Scientist: The target is a DUF1579 domain-containing protein from Actinomycetes.

Target sequence: MSTPDDPRDASRLHRLAGRWATNGHVLADPPIPVLGFDTYDVFPGGHFLVHHIDVTVGDQPVRGIEIIGEPDPDGPAFLARSYDNTGSTELMRVEIVDTNTFHFTGGPQTATPATPADTETAAVRSTLTVAPDGASMTALWERSEDGTTWHPWMHIAFTKQ

Starting minibinder sequence: MRPTREEQKEIRKEIRGMSDEEVEELKEFLKKTKLGKRYNYENWSREDLIIFLNVILGYEVFKSFLESR

Co-folded model of the target and the binder:
Amino acid sequence: MSTPDDPRDASRLHRLAGRWATNGHVLADPPIPVLGFDTYDVFPGGHFLVHHIDVTVGDQPVRGIEIIGEPDPDGPAFLARSYDNTGSTELMRVEIVDTNTFHFTGGPQTATPATPADTETAAVRSTLTVAPDGASMTALWERSEDGTTWHPWMHIAFTKQ
Amino acid sequence: MRPTREEQKEIRKEIRGMSDEEVEELKEFLKKTKLGKRYNYENWSREDLIIFLNVILGYEVFKSFLESR
Repeated sequence: MSTPDDPRDASRLHRLAGRWATNGHVLADPPIPVLGFDTYDVFPGGHFLVHHIDVTVGDQPVRGIEIIGEPDPDGPAFLARSYDNTGSTELMRVEIVDTNTFHFTGGPQTATPATPADTETAAVRSTLTVAPDGASMTALWERSEDGTTWHPWMHIAFTKQ
Repeated sequence: MRPTREEQKEIRKEIRGMSDEEVEELKEFLKKTKLGKRYNYENWSREDLIIFLNVILGYEVFKSFLESR
């Protein structure tokens, strides 16, 4: 049975639900702006969150859909599967740390015997943090080429509309 | 325009296979391009270059580099 603090309780993902104005940057020199909207909808039944990505990175449109909520067979996390406007797909793992804190991981570090990772991509991770009032959230993305040394890659701020 | 999934795979394969010298040649090439000249590549890894081409510069810039070698 699920409880409020159960890491496997998919309804806790609903904290992210809403339409968010996106304002961030890729940490290049000079920085590359990331602007647009990210929308999370609770799919009927309450088991999945549907995330629509509608941003630009520099001058490039980035459109995608990410489905979050598939149970991770190897632990308490959820799987997140995404598909974008270039035809690329990604698999990520989402761990609910607390009511307002979500850890996303992708790349080789997400591999298990039951959920093989795409070894063609570099390791990435982020902490997505929702403000206590639910009106904003931030994501700090990092990359690693060797799985042990991590460097910042993107800072994204979201404002609920 | 962003590279397609197949073009992204090619960019990853080619750059991951480059020697350190070839990586430096790519950086020097990008410094000469209209958009790429704006950026500082000094501490960029192969993965940084892959992302930059896949997100910002595009496949045609990368193809031009390959043809110039």

All structures and effects on binding here are computed predictions, not measurements.

The first candidate is T4D, at a binder loop residue that only grazes the target's T86. Is it a better binder, a worse one, or equivalent?

Colleague: A far better binder, by prediction, and it becomes the best design so far. D4 makes the same marginal contact with T86, so the contacts don't explain the gain.

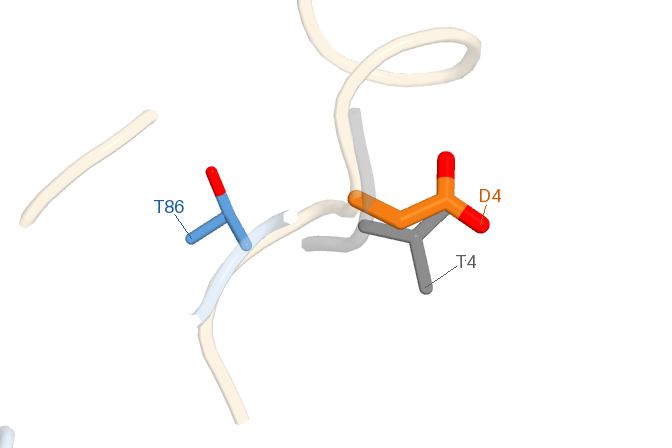
T4D beside the target's T86, with the old side chain gray, the new one orange and target residues blue. Only one of the repeated predictions is pictured each time, with dashes for its possible hydrogen bonds; the text goes by what most predictions agree on, which may be fewer bonds.

Scientist: The binder's R2 rests against the target's Q60, V62 and T86. Should R2H be considered a downgrade from the best design so far?

Colleague: Yes, a large predicted downgrade, so R2 stays. No reliable bound arrangement emerges. Histidine is shorter and stiffer than arginine, and may be unable to span that patch.

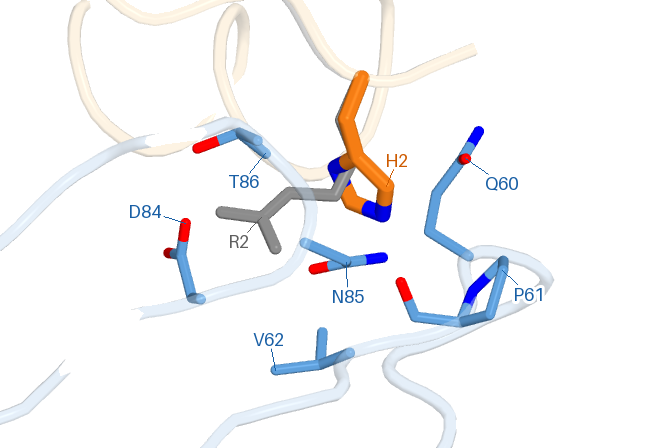
R2H overlaid on the earlier pose, near target residues Q60, V62, D84 and T86.

Scientist: Were the binder to carry D4N, changing the aspartate that skims the target's T86, how would it fare?

Colleague: Likely on par with the best design so far, which keeps D4. Asparagine skims T86 too, and the tie suggests that a negative charge isn't needed here.

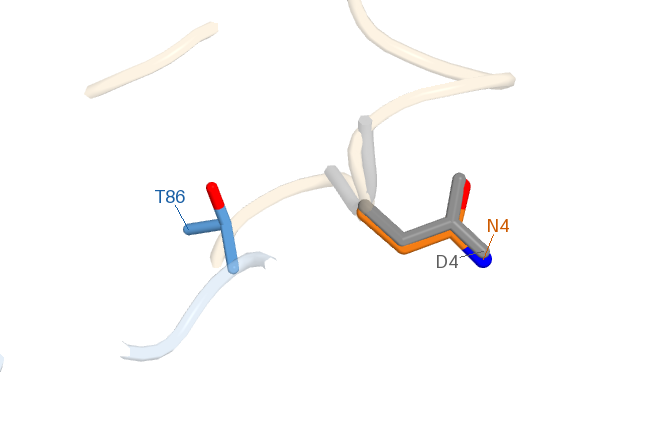
D4N beside the target's T86.

Scientist: In the same binder loop, P3 hardly reaches the target's T86. Should I expect P3N to leave binding intact, or change it?

Colleague: Expect a change, much for the worse, so P3 stays. This candidate can't be placed on the target with confidence. With so little contact to lose, the cause may lie in the loop's shape.

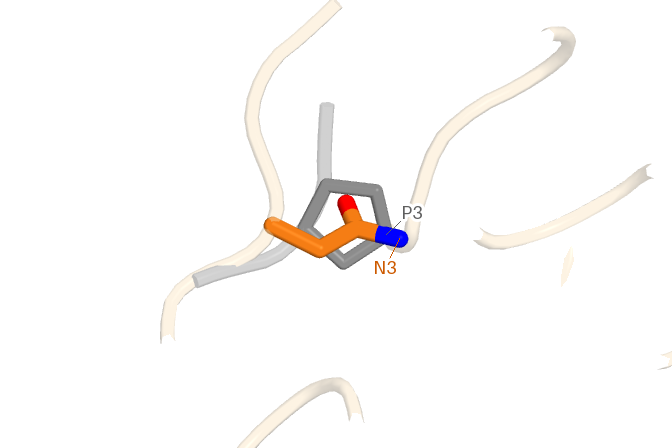
P3N overlaid on the earlier pose, with no target residue close enough to draw.

Scientist: R5, in the binder's first helix, lies against the target's G87 and S88 and hydrogen-bonds to the backbone of T86 and G87. E47, in its third helix, leans on the target's E145. Is binding better after R5M+E47S, or not?

Colleague: It's predicted to be far worse, and neither edit is kept. The complex is too uncertain to give contacts. Methionine can't make arginine's side-chain hydrogen bonds, which may matter, but the two edits can't be separated.

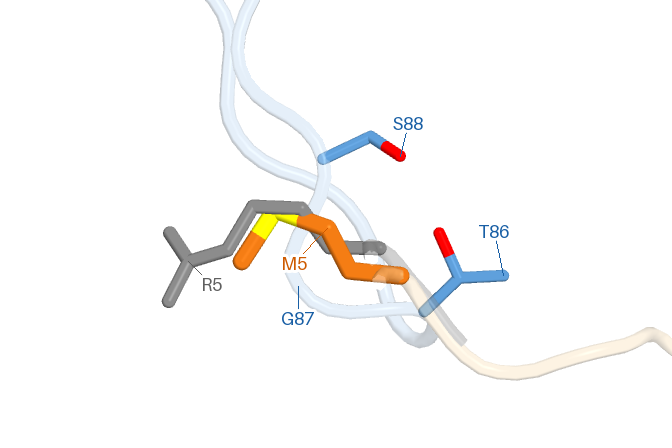
R5M with target residues T86, G87 and S88.

Scientist: Back at the binder's P3, on the fringe of the target's T86, suppose I say P3S would impair recognition. True?

Colleague: True, predicted recognition suffers badly, and the edit is dropped. Again there is no dependable pose. Like asparagine, serine is polar and frees a backbone that proline restrains, which might unsettle the loop.

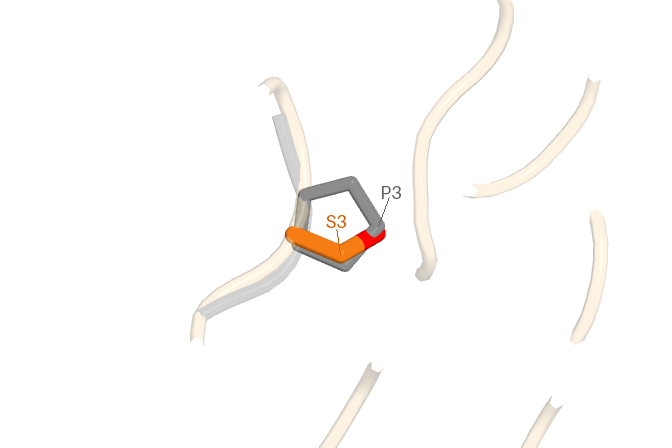
P3S overlaid on the earlier pose, with no target residue near enough to show.

Scientist: Evaluate R5W, replacing the arginine that runs along the target's T86, G87 and S88: better, worse, or equivalent?

Colleague: A much worse binder in the prediction, so R5 remains. Tryptophan keeps the backbone-to-backbone bond with T86 and still covers G87 and S88, but loses the hydrogen bond to G87. The binder's Q8 also loses its bond to S88, while its R16 gains a salt bridge with the target's E120. The bulky ring probably disturbs a closely fitted polar patch.

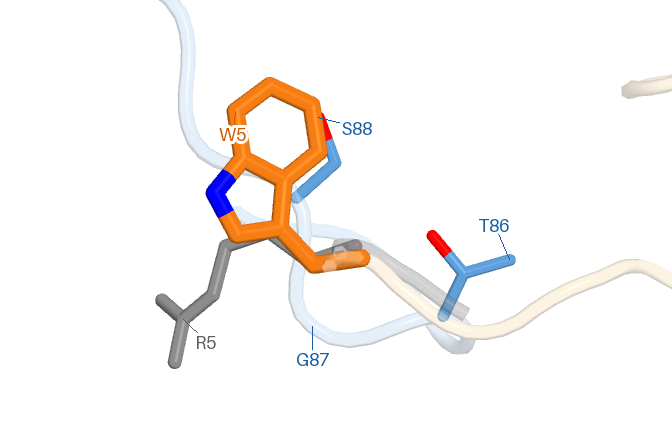
R5W with target residues T86, G87 and S88.

Scientist: The binder's Q8 hydrogen-bonds to the target's T86 and S88, and the binder's loop residue S45 to the target's E145. Would Q8L+S45G count as a downgrade?

Colleague: Yes, a steep one as computed, and both edits are left behind. No convincing complex appears. Neither replacement has a side chain that can hydrogen-bond, a plausible cause, though either edit could be responsible.

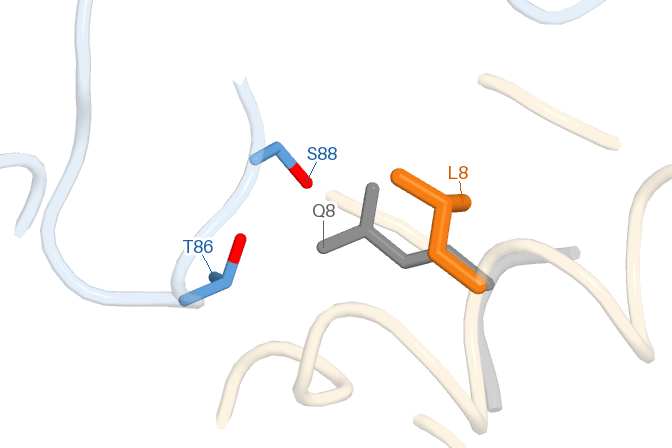
Q8L with target residues T86 and S88.

Scientist: How would the binder fare with R2Q, where arginine spans the target's Q60, V62 and T86?

Colleague: Likely far worse than the best design so far, so R2 is retained. The binder's placement becomes uncertain. Glutamine is flexible but shorter, and may put its polar amide where the patch favors a hydrocarbon stretch.

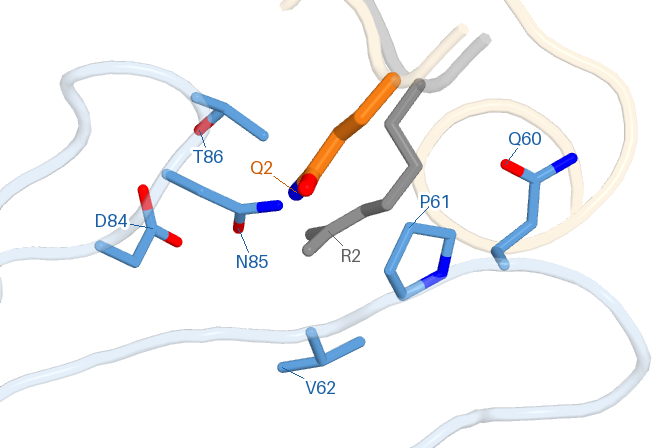
R2Q overlaid on the earlier pose, near target residues Q60, V62, D84 and T86.

Scientist: P3A+E47L replaces the proline grazing the target's T86 and the glutamate against the target's E145. Should I expect binding to hold, or change?

Colleague: Expect a change for the better. This is now the best design so far. A3 still only grazes T86, while L47 nestles against the target's A122, R143 and E145, with a backbone hydrogen bond to E145. The binder's R2 gains a salt bridge to the target's D84 and a hydrogen bond to N85, and the binder's R12 settles against the target's E120.

Leucine plausibly relieves repulsion between two glutamates while adding nonpolar contact, but neither edit can be credited alone. Position 3 evidently can do without proline, at least in this pairing.

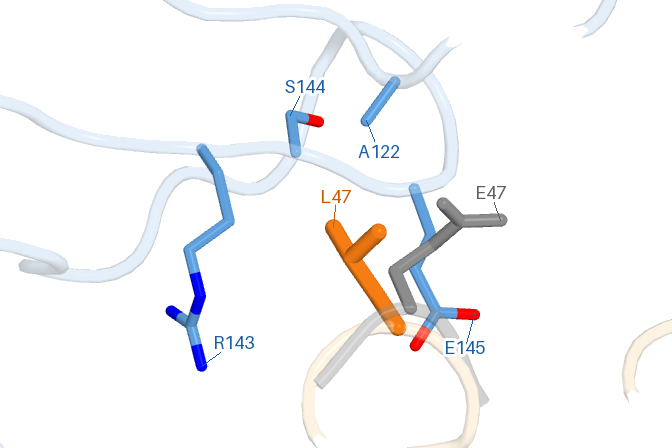
E47L with target residues A122, R143, S144 and E145.

Scientist: Now the binder's L47 meets the target's A122, R143 and E145, and its D4 still skims the target's T86. Is binding better after D4P+L47F?

Colleague: No, it's modelled as far worse, and both edits are discarded. P4 remains peripheral. F47 reaches the target's V124 and W153 and stops packing against E145, though that backbone bond survives. Two other hydrogen bonds vanish, from the binder's R5 to the target's G87 and from the binder's I56 to the target's Q60. Either the rigid proline or the larger ring may shift the fit.

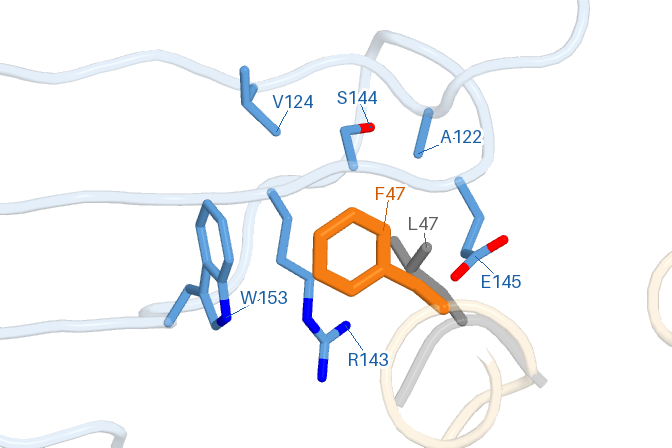
L47F with target residues A122, V124, R143, E145 and W153.

Scientist: R5N shortens the residue bonded to the backbone of the target's T86 and G87. Is it true that this would impair recognition?

Colleague: True, and severely, according to the prediction, so R5 stays. No trustworthy pose results. Asparagine is polar but probably too short to reproduce arginine's contacts along G87 and S88.

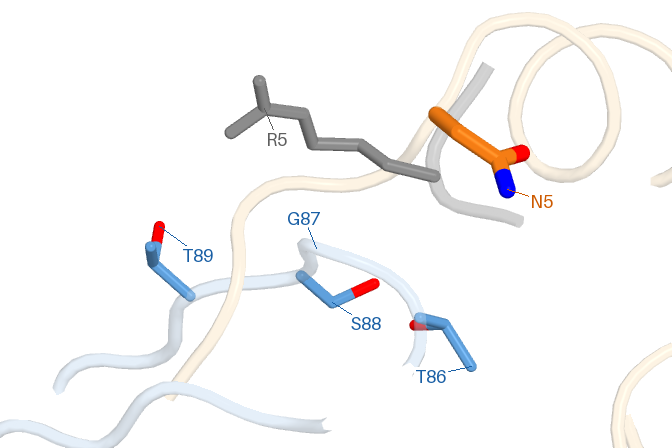
R5N overlaid on the earlier pose, near target residues T86, G87, S88 and T89.

Scientist: D48, in the binder's third helix, forms a salt bridge with the target's R143. Is D48P better, worse, or equivalent?

Colleague: Far worse by prediction, and it isn't kept. The bound arrangement is unclear. Proline removes the charge and can distort a helix, and either effect could account for the loss.

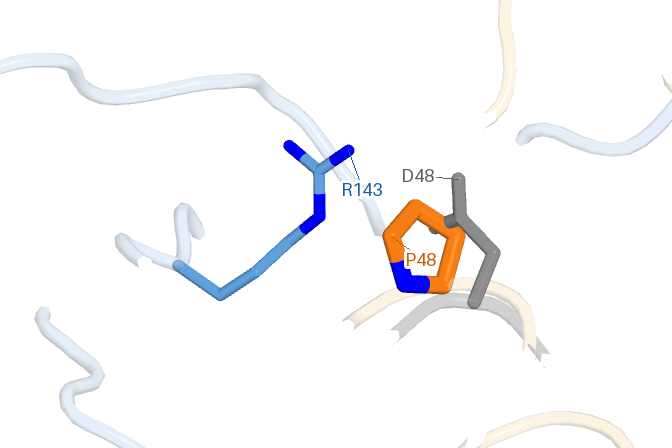
D48P beside the target's R143.

Scientist: Further along that helix, I51 sits against the target's W153. Should I regard I51F as a downgrade?

Colleague: No, a predicted upgrade, which becomes the best design so far. F51 touches both W153 and the target's V26. The binder's L47 gains a backbone hydrogen bond to the target's R143, while its R16 loses one to the target's E120. The aromatic ring seems to fill this hydrophobic patch more fully.

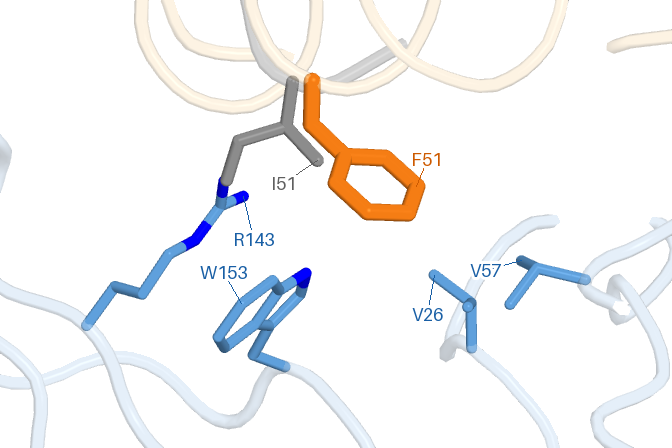
I51F with target residues V26, V57, R143 and W153.

Scientist: Were the binder to carry D4T, restoring the starting residue at the edge of the target's T86, how would it fare?

Colleague: Likely level with the best design so far, so D4 stays. T4 hardly touches T86, and the binder's R5 loses its bond to the target's G87. Aspartate's earlier advantage doesn't show here, perhaps because the intervening edits make it unnecessary.

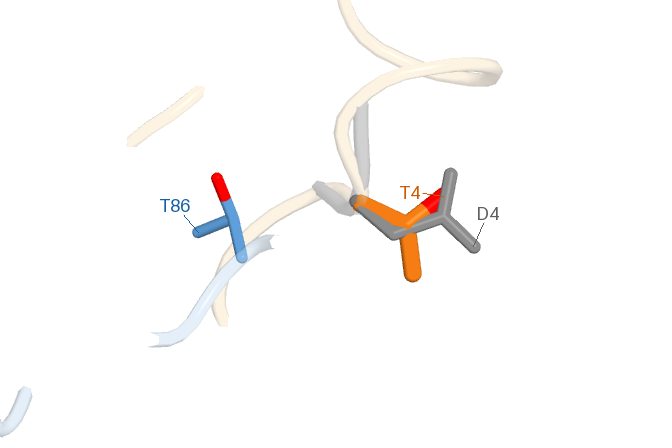
D4T beside the target's T86.

Scientist: V55, in the binder's third helix, contacts the target's V57. Would V55M leave binding intact, or change it?

Colleague: It's expected to leave it intact, and V55 is retained. Methionine reaches the target's V62 as well as V57, but the cost of ordering a flexible side chain may offset that extra contact.

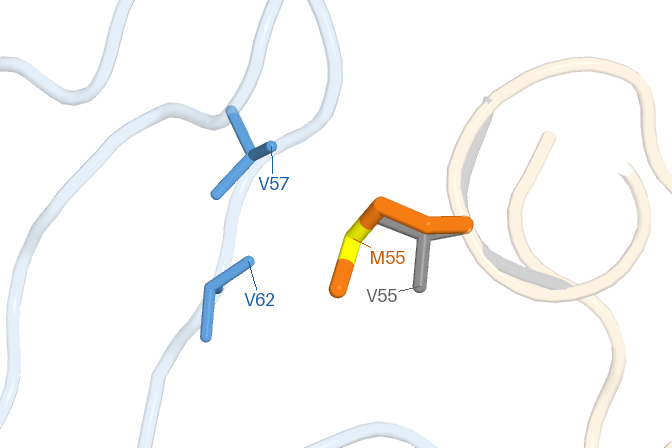
V55M with target residues V57 and V62.

Scientist: The binder's R2 now covers the target's Q60, V62 and T86 and bonds to D84 and N85. The binder's loop residue R38 just brushes the target's D29 and P30. Is binding better after R2M+R38K?

Colleague: Not better; predicted binding is about the same, so neither edit is adopted. K38 stays peripheral. M2 keeps the packing but loses both polar bonds. Given the histidine and glutamine results, a long, flexible, nonpolar stretch may matter more than charge, though those edits sit in an earlier design and this one has a partner.

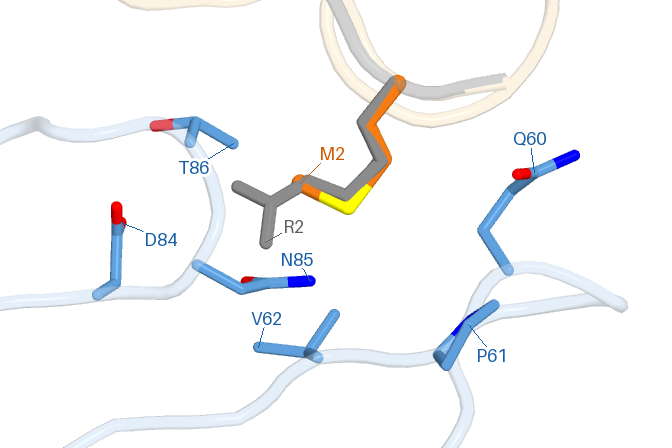
R2M with target residues Q60, V62, D84, N85 and T86.

Scientist: D4A trims the aspartate that skims the target's T86. I'll say it would impair recognition. True?

Colleague: Not true; predicted recognition holds steady, and D4 stays. Alanine is just as marginal at T86. The binder's R16 regains a hydrogen bond to the backbone of the target's E120, while its R5 loses the one to the target's G87, possibly an even trade.

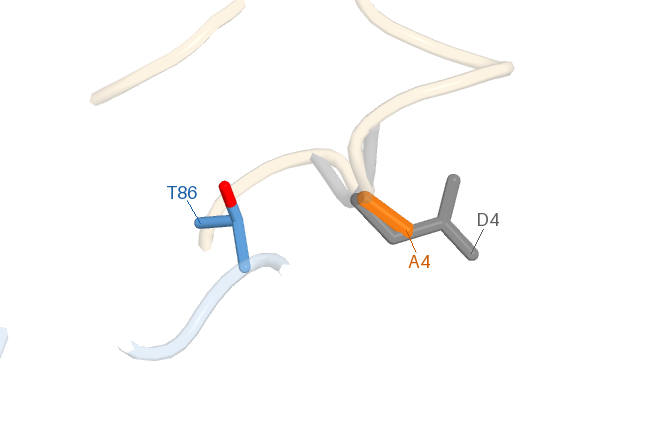
D4A beside the target's T86.

Scientist: Which design ranks best overall?

Colleague: The one carrying P3A+T4D+E47L+I51F. It is predicted to bind far better than the start, with a confidently modelled interface.

Its sequence: MRADREEQKEIRKEIRGMSDEEVEELKEFLKKTKLGKRYNYENWSRLDLIFFLNVILGYEVFKSFLESR

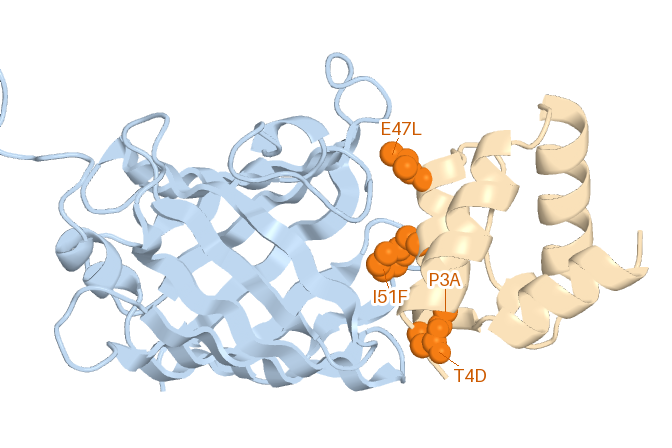
The whole final complex, with the target pale blue, the binder pale orange and side chains that differ from the start as orange spheres.

Scientist: What does this target want from a binder?

Colleague: The predictions favor a polar grip on the target's T86 to S88, supplied by arginine at binder position 5 and probably glutamine at 8. Position 2 suits a long, flexible side chain across the target's Q60 and V62.

In the binder's third helix, they favor aspartate at 48 facing the target's R143, and phenylalanine at 51 against V26 and W153. Leucine at 47, beside the target's A122 and E145, is favored together with alanine at 3. The binder's Y39, F52, V55 and I56 add nonpolar contact around the target's I32 and V57, and its N40 bonds to the target's D29. Of these, only 55 is varied, and it also accepts methionine.

Binder position 4 tolerates several small residues, though threonine matches aspartate only in the later design. The predictions argue against histidine or glutamine at 2, asparagine or serine at 3, tryptophan or asparagine at 5, and proline at 48, as well as the pairs R5M+E47S, Q8L+S45G and D4P+L47F.